# Antibody replacements against a HicA family toxin

The target is a bacterial addiction module toxin of the HicA family.

Target sequence: MGDRIRRMNARQVEAILARYGFDLISQKGSHRKWRNSQQNLQVIVPYHKGRDLPIGTLRNIFVSADIPESEWKG

Starting antibody Fv, with each chain numbered sequentially: VH: EVQLVQSGAEVKKPGSSVKVSCKASGYDITGSYNHWVRQAPGQGLEWIGEIRPRFNQINYNQKFKDRATLTVDKSTSTAYMELSSLRSEDTAVYYCARINIEGYGFPALDIWGQGTLVTVSS VL: DIQMTQSPSSVSASVGDRVTITCKASQGFSAFIAWYQQKPGKSPKLLIYADDNLESGVPSRFSDSGSGTDFTLTISSLQPEDFATYFCQQRLDGTLTFGGGTKVEIK

The two are predicted to dock like this:
Amino acid sequence: MGDRIRRMNARQVEAILARYGFDLISQKGSHRKWRNSQQNLQVIVPYHKGRDLPIGTLRNIFVSADIPESEWKG
Amino acid sequence: EVQLVQSGAEVKKPGSSVKVSCKASGYDITGSYNHWVRQAPGQGLEWIGEIRPRFNQINYNQKFKDRATLTVDKSTSTAYMELSSLRSEDTAVYYCARINIEGYGFPALDIWGQGTLVTVSS
Amino acid sequence: DIQMTQSPSSVSASVGDRVTITCKASQGFSAFIAWYQQKPGKSPKLLIYADDNLESGVPSRFSDSGSGTDFTLTISSLQPEDFATYFCQQRLDGTLTFGGGTKVEIK
């Protein structure tokens, strides 16, 4: 149970990013750029209201953003 | 219970400074982003800035960047906002508020202090 | 910088009326819109955040909607305790911006 990636839409991903010091800084089409300037990290969140992100995309975002696995697995 | 309790009202002269305190109780202050917002009489809400103790990060509204200083004393669970070079237009109620960053809730200003009236007059 | 244009600035309404308040952001997305209620002499209170998430204890007559830069708070049937000032708020690039407020008054 604890090692499975949770299904999330873009809003849920973005809420986690915001709680970890990331700020939304721009949007180009459906792609929203998030930056943690202190850690010098940037990630792109594809925003499609009401749709869950593909698991591989979700994993790549959270790994690139250095988000603890407890936030997105389990 | 989770609350923010602010220091009492202040009357200041133009050109002086004020430092408002905001004590957090019922939660770990490092589990939040601490915001300061002011409201002049009969006016709307104006964001001053935030301090993020867990990340050692401070963001200021550019209007206040040269006059406002935000700090947190983790040992007393107290946030502070200091505003220097006071003018009459700085007369307002100053609120502290938090964004909770523990748990999985959406980051919004869910708890507000009671407000501190700062009056600037000669 | 981000601007939030809130309208109307005031509305006179009767108990039972539907009240609609709008906010328009100067930038074209709605990542973190929140709505606050403020009664005279009191601190603001969070009502709604992040696409229809009502804060605990907030009545279901409050709802929001939004698309692009346009956001709406609706009170479906105004109650006596709803006479207050309402503010929208957006967060972008580490900056919070409030709308100018809408005062809902009894007719």

Every structure and every effect on binding described here comes from computation, not from an experiment.

## VH R52P

What happens when proline replaces VH Arg52 in CDR-H2? Computed binding goes down sharply. In the starting design, the arginine forms a salt bridge with target Asp23. Proline has no charge and restricts the backbone, and either could explain the drop, although the variant cannot be placed reliably on the target.

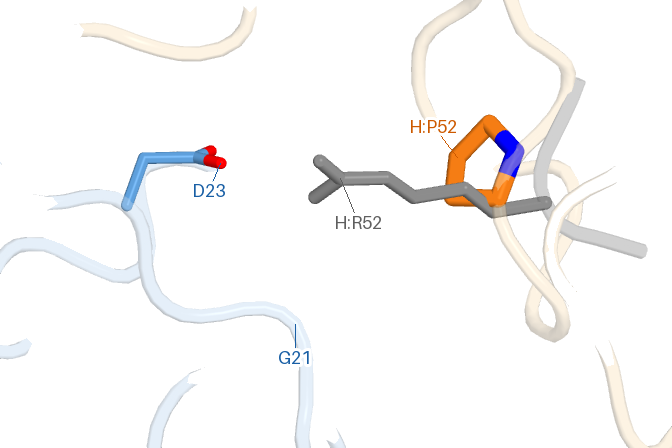
VH R52P laid onto the earlier pose, with the old side chain in gray, the new one in orange, and target Gly21 and Asp23 in blue. Dashes in these pictures mark polar contacts in a single prediction; the discussion ignores those that don't recur across predictions.

## VH R52P, VH F55V and VL A50W

How does VH R52P fare alongside VH F55V and, in CDR-L2, VL A50W? Predicted binding is weaker than at the start. Besides removing the salt-bridging arginine, this variant shrinks VH Phe55, which rests against target Tyr20 and Gly21, and adds bulk where VL Ala50 grazes target Arg11. Its binding geometry is uncertain, leaving each replacement's share unclear.

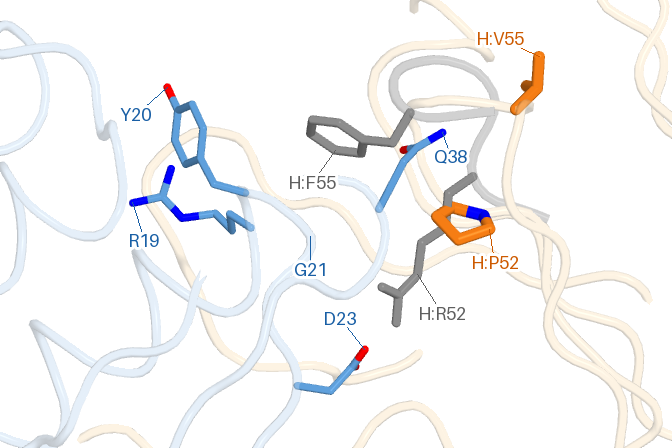
VH F55V and R52P laid onto the earlier pose, near target Tyr20, Gly21, Asp23 and Gln38.

## VH I101V

What does shortening a CDR-H3 side chain with VH I101V do? It is predicted to be tolerated. Valine lies against target Arg19 as isoleucine does, so the extra carbon seems dispensable. With no clear gain, isoleucine stays.

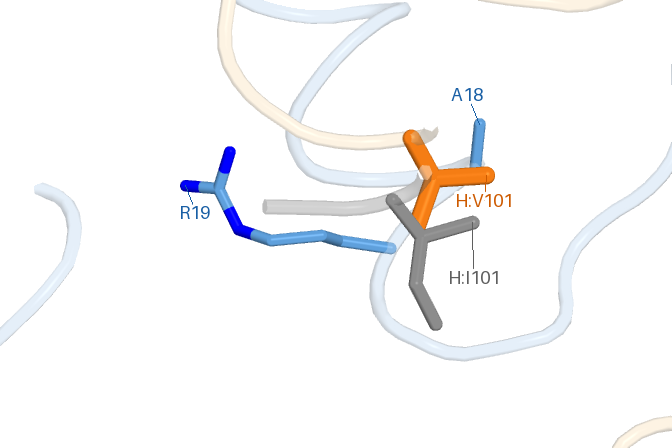
VH I101V beside target Ala18 and Arg19, with the old binder laid onto the new pose.

## VH Y33P, VL F29L and VL G94E

What comes of combining VH Y33P, VL F29L and VL G94E? The set is predicted to be severely damaging, and yields no dependable model of the complex. Proline lacks the hydroxyl of CDR-H1's Tyr33, which hydrogen-bonds to the target backbone at Ala18, Arg19 and Gly21. VL Phe29 gives up the ring that meets target Leu24 and Gln27, while glutamate at VL 94 might repel nearby target Asp23. Any of these could contribute.

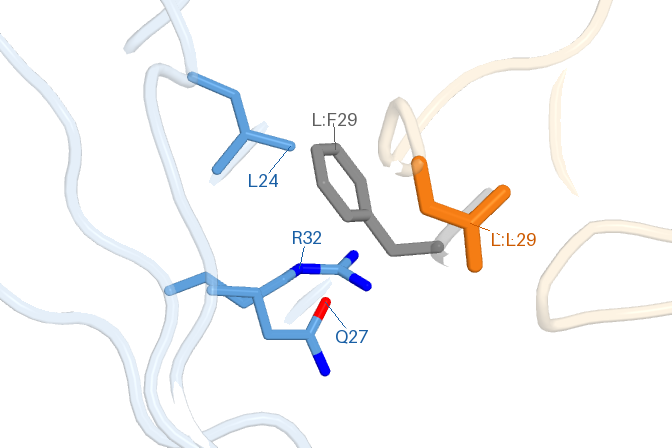
VL F29L laid onto the earlier pose, near target Leu24, Gln27 and Arg32.

## VH I101L

Does moving a side-chain branch with VH I101L matter? Computed binding is essentially unchanged, and the replacement is not kept. Leucine also sits against target Arg19, suggesting that this spot accepts aliphatic side chains of several shapes.

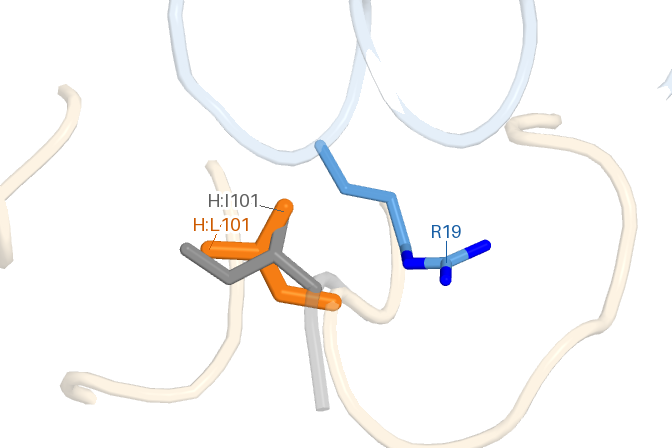
VH I101L beside target Arg19.

## VH F55I, VL F29L and VL A31W

What if VH F55I joins VL F29L and A31W in CDR-L1? Together they are predicted to impair binding. Isoleucine only brushes target Arg19 and Gly21, losing VH Phe55's packing and its backbone hydrogen bond to target Gln38. VL Leu29 meets target Ser26 instead of Leu24 and Gln27. VL Trp31 gains packing against target Leu24 and Arg32, apparently too little to compensate.

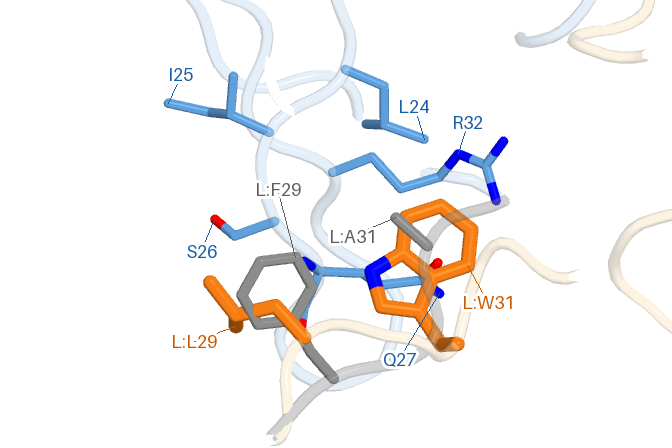
VL A31W and F29L near target Leu24, Ser26, Gln27 and Arg32, with the old binder laid onto the new pose.

## VL F32V

How does CDR-L1 respond to VL F32V? Computed binding goes down. The phenylalanine spans target Glu14, Ala15 and Ala18 on a helix and Trp34 on a strand, whereas valine makes no lasting contact, probably because it is too short. A potentially repulsive approach between VH Glu50 and target Asp23 also disappears, without rescuing the variant.

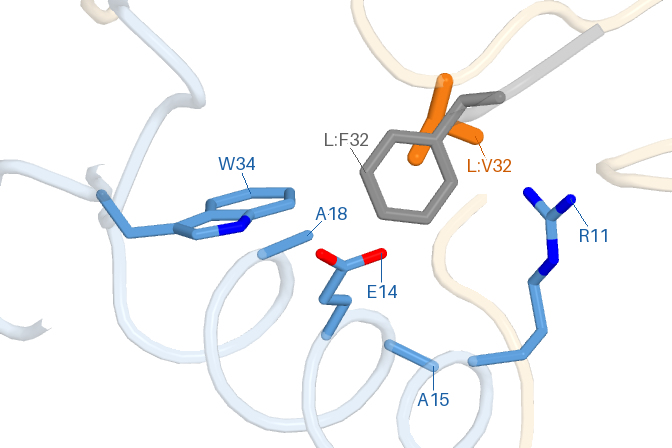
VL F32V with target Glu14, Ala15, Ala18 and Trp34.

## VH Y33H, VH R52N and VL D93T

What is the effect of VH Y33H and R52N with VL D93T in CDR-L3? They are predicted to destabilize the complex. Histidine may not reach the target backbone as tyrosine does, and neutral asparagine cannot form a salt bridge with target Asp23. VL Asp93 touches target Ile25 and hydrogen-bonds to Leu24, backbone to backbone. Threonine could in principle keep that bond, but the modelled arrangement is too uncertain to tell.

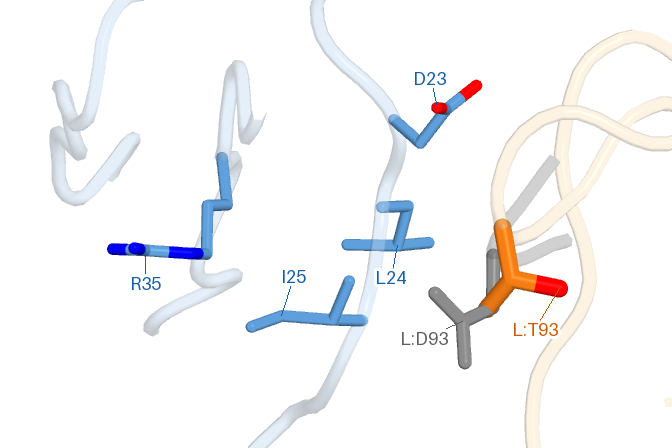
VL D93T with target Asp23, Leu24, Ile25 and Arg35.

## VH R52K

What about lysine at VH 52? R52K is predicted to be tolerated, with little change either way. Lysine preserves the salt bridge to target Asp23. Since the variants carrying proline or asparagine here all fall behind, positive charge looks like the useful feature. Arginine stays.

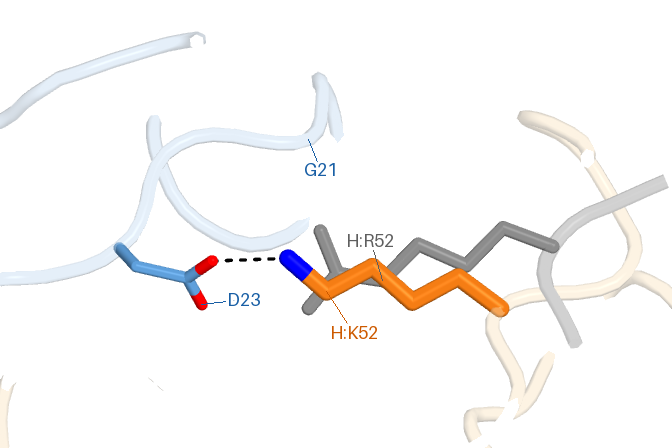
VH R52K beside target Gly21 and Asp23.

## VH Y33R, Y104S and G105P

How does VH Y33R do with the CDR-H3 replacements Y104S and G105P? Predicted binding is much weaker, and the antibody's placement becomes unreliable. VH Tyr104 and Gly105 only skim target Arg6 and Arg19, respectively, so they have little direct contact to lose. Disrupting VH Tyr33's hydrogen bonds is a plausible cause, as is distorting the loop by exchanging flexible glycine for proline.

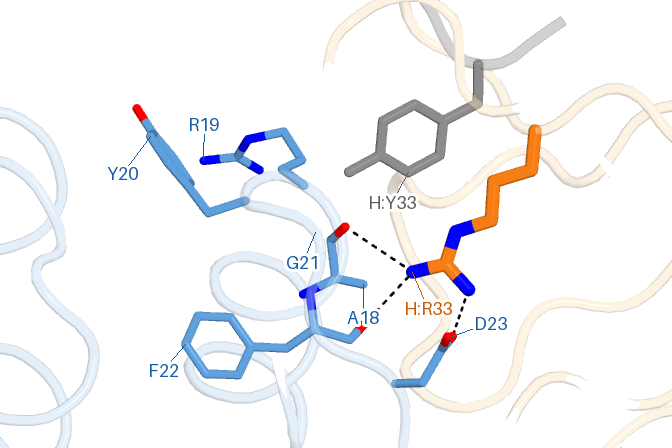
VH Y33R beside the target stretch from Ala18 to Asp23.

## VH F55N, VH Y104R and VL A31Y

Where do VH F55N, VH Y104R and VL A31Y lead? Computed binding goes down steeply. A small polar group replaces the ring against target Tyr20 and Gly21, a positive charge arrives near target Arg6, and a bulky tyrosine replaces an alanine near target Arg11, Leu24 and Arg32. Lost packing, repulsion and crowding are all possible, with no trustworthy structure to distinguish them.

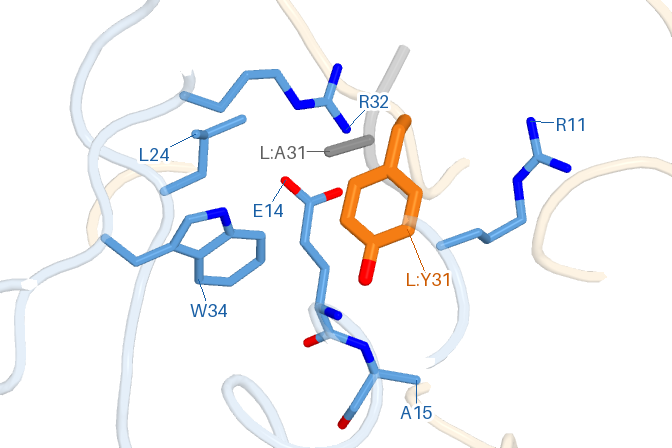
VL A31Y with target Arg11, Leu24, Arg32 and Trp34.

## VL A50Q

Does a longer, polar side chain from VL A50Q make a difference? Predicted binding stays about level. Alanine's faint contact with target Arg11 gives way to equally faint ones with Arg32 and Tyr47. Elsewhere, VH Tyr104 settles against target Ile16 and VL Asn53 hydrogen-bonds to target Arg11. The contacts do not explain why this brings no gain, and the replacement is not kept.

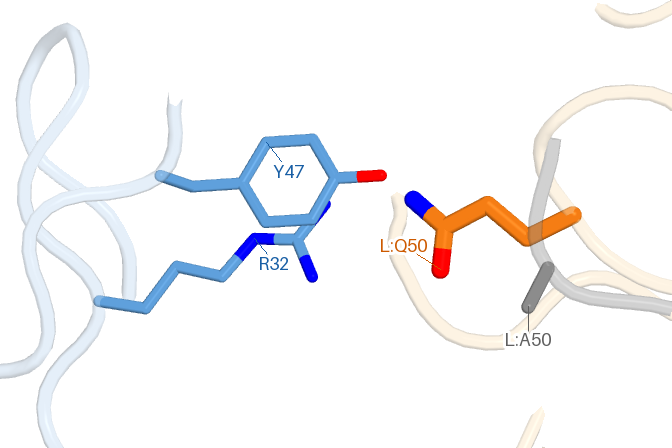
VL A50Q near target Arg32 and Tyr47, with the old binder laid onto the new pose.

## VH Y33R, VL F29N and VL F32L

What follows from replacing three aromatic residues through VH Y33R, VL F29N and VL F32L? The combination is predicted to impair binding greatly. It alters both the tyrosine that bonds to the target backbone and the rings that cover target Leu24, Trp34 and the helix. The new contacts cannot be established, and no single replacement can be blamed.

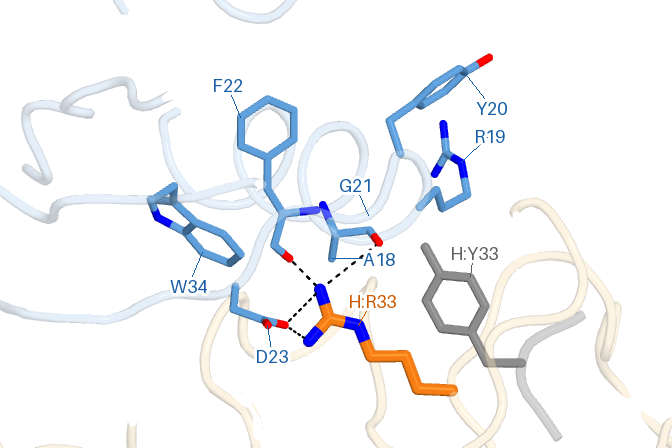
VH Y33R with target Ala18 through Asp23 and Trp34.

## VH F106Y

What does adding a hydroxyl in CDR-H3 through VH F106Y do? Predicted binding is stronger. Phenylalanine has no persistent contact with the target, but tyrosine leans against Arg11, where its polar tip may better suit the charged side chain. VH Tyr33 also gains packing with target Ala18, and VH Gln57 a hydrogen bond to target Asn36, so part of the benefit may be indirect. This variant becomes the best design so far.

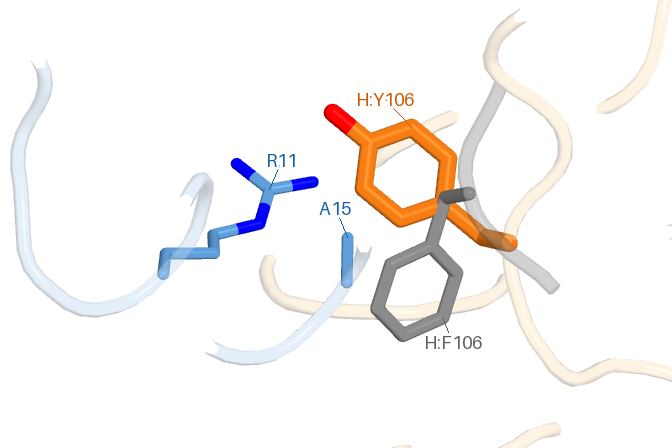
VH F106Y beside target Arg11 and Ala15.

## VH E102M, VL A31D and VL L96S

With VH Tyr106 in place, what do VH E102M, VL A31D and VL L96S change? They are predicted to stabilize the complex relative to the best design so far, and all are kept. VL Asp31 retains alanine's contact with target Leu24, adds packing against Trp34 and makes a backbone hydrogen bond to Arg11. Its negative charge may also suit the nearby target arginines.

Neither VH 102 nor VL 96 steadily touches the target before or after, but indirect effects are possible, so the credit belongs to the set. Meanwhile, VH Tyr106 loses its packing against target Arg11 and is hydrogen-bonded to it instead.

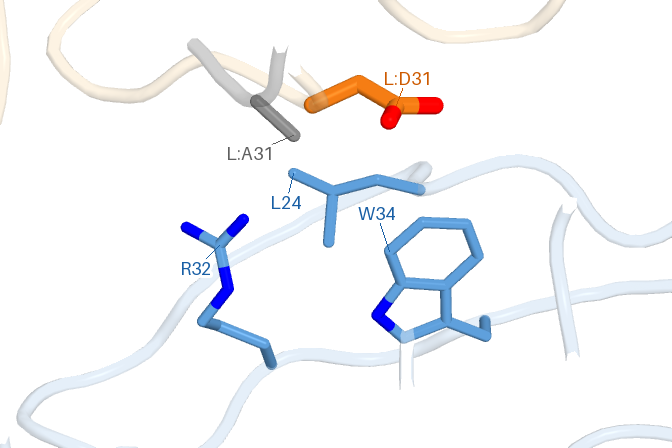
VL A31D with target Leu24, Arg32 and Trp34.

## The design with VH E102M and F106Y, VL A31D and L96S

The best design overall carries these four replacements. Its predicted binding is far stronger than the starting antibody's, and its interface is modelled with confidence.

Final sequence: VH: EVQLVQSGAEVKKPGSSVKVSCKASGYDITGSYNHWVRQAPGQGLEWIGEIRPRFNQINYNQKFKDRATLTVDKSTSTAYMELSSLRSEDTAVYYCARINIMGYGYPALDIWGQGTLVTVSS VL: DIQMTQSPSSVSASVGDRVTITCKASQGFSDFIAWYQQKPGKSPKLLIYADDNLESGVPSRFSDSGSGTDFTLTISSLQPEDFATYFCQQRLDGTSTFGGGTKVEIK

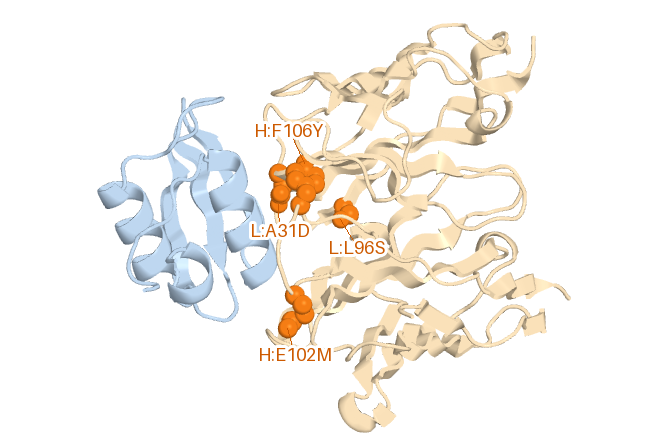
The whole final complex, with the target in pale blue, the binder in pale orange and the side chains that differ from the start as orange spheres.

## What this target wants from a binder

The predictions favor a positive side chain at VH 52, either arginine or lysine, facing target Asp23, which also pairs with VL Arg91. They prefer phenylalanine to valine at VL 32, spanning the target's helix and Trp34, and tyrosine to phenylalanine at VH 106, beside target Arg11. At VH 101, isoleucine, valine and leucine serve about equally against target Arg19.

Other preferences rest on combined replacements and are less certain. These include tyrosine at VH 33 for hydrogen bonds to the target backbone, phenylalanine at VH 55 against target Tyr20 and Gly21, and phenylalanine at VL 29 along the target strand from Leu24 to Gln27. Aspartate at VL 31 is favored in company with VH Met102 and VL Ser96.

The predictions argue against proline at VH 52 and against changing several contact residues at once when an aromatic anchor is among them. They favor keeping those rings and the salt bridges while building contacts from positions that make little use of the target's surface.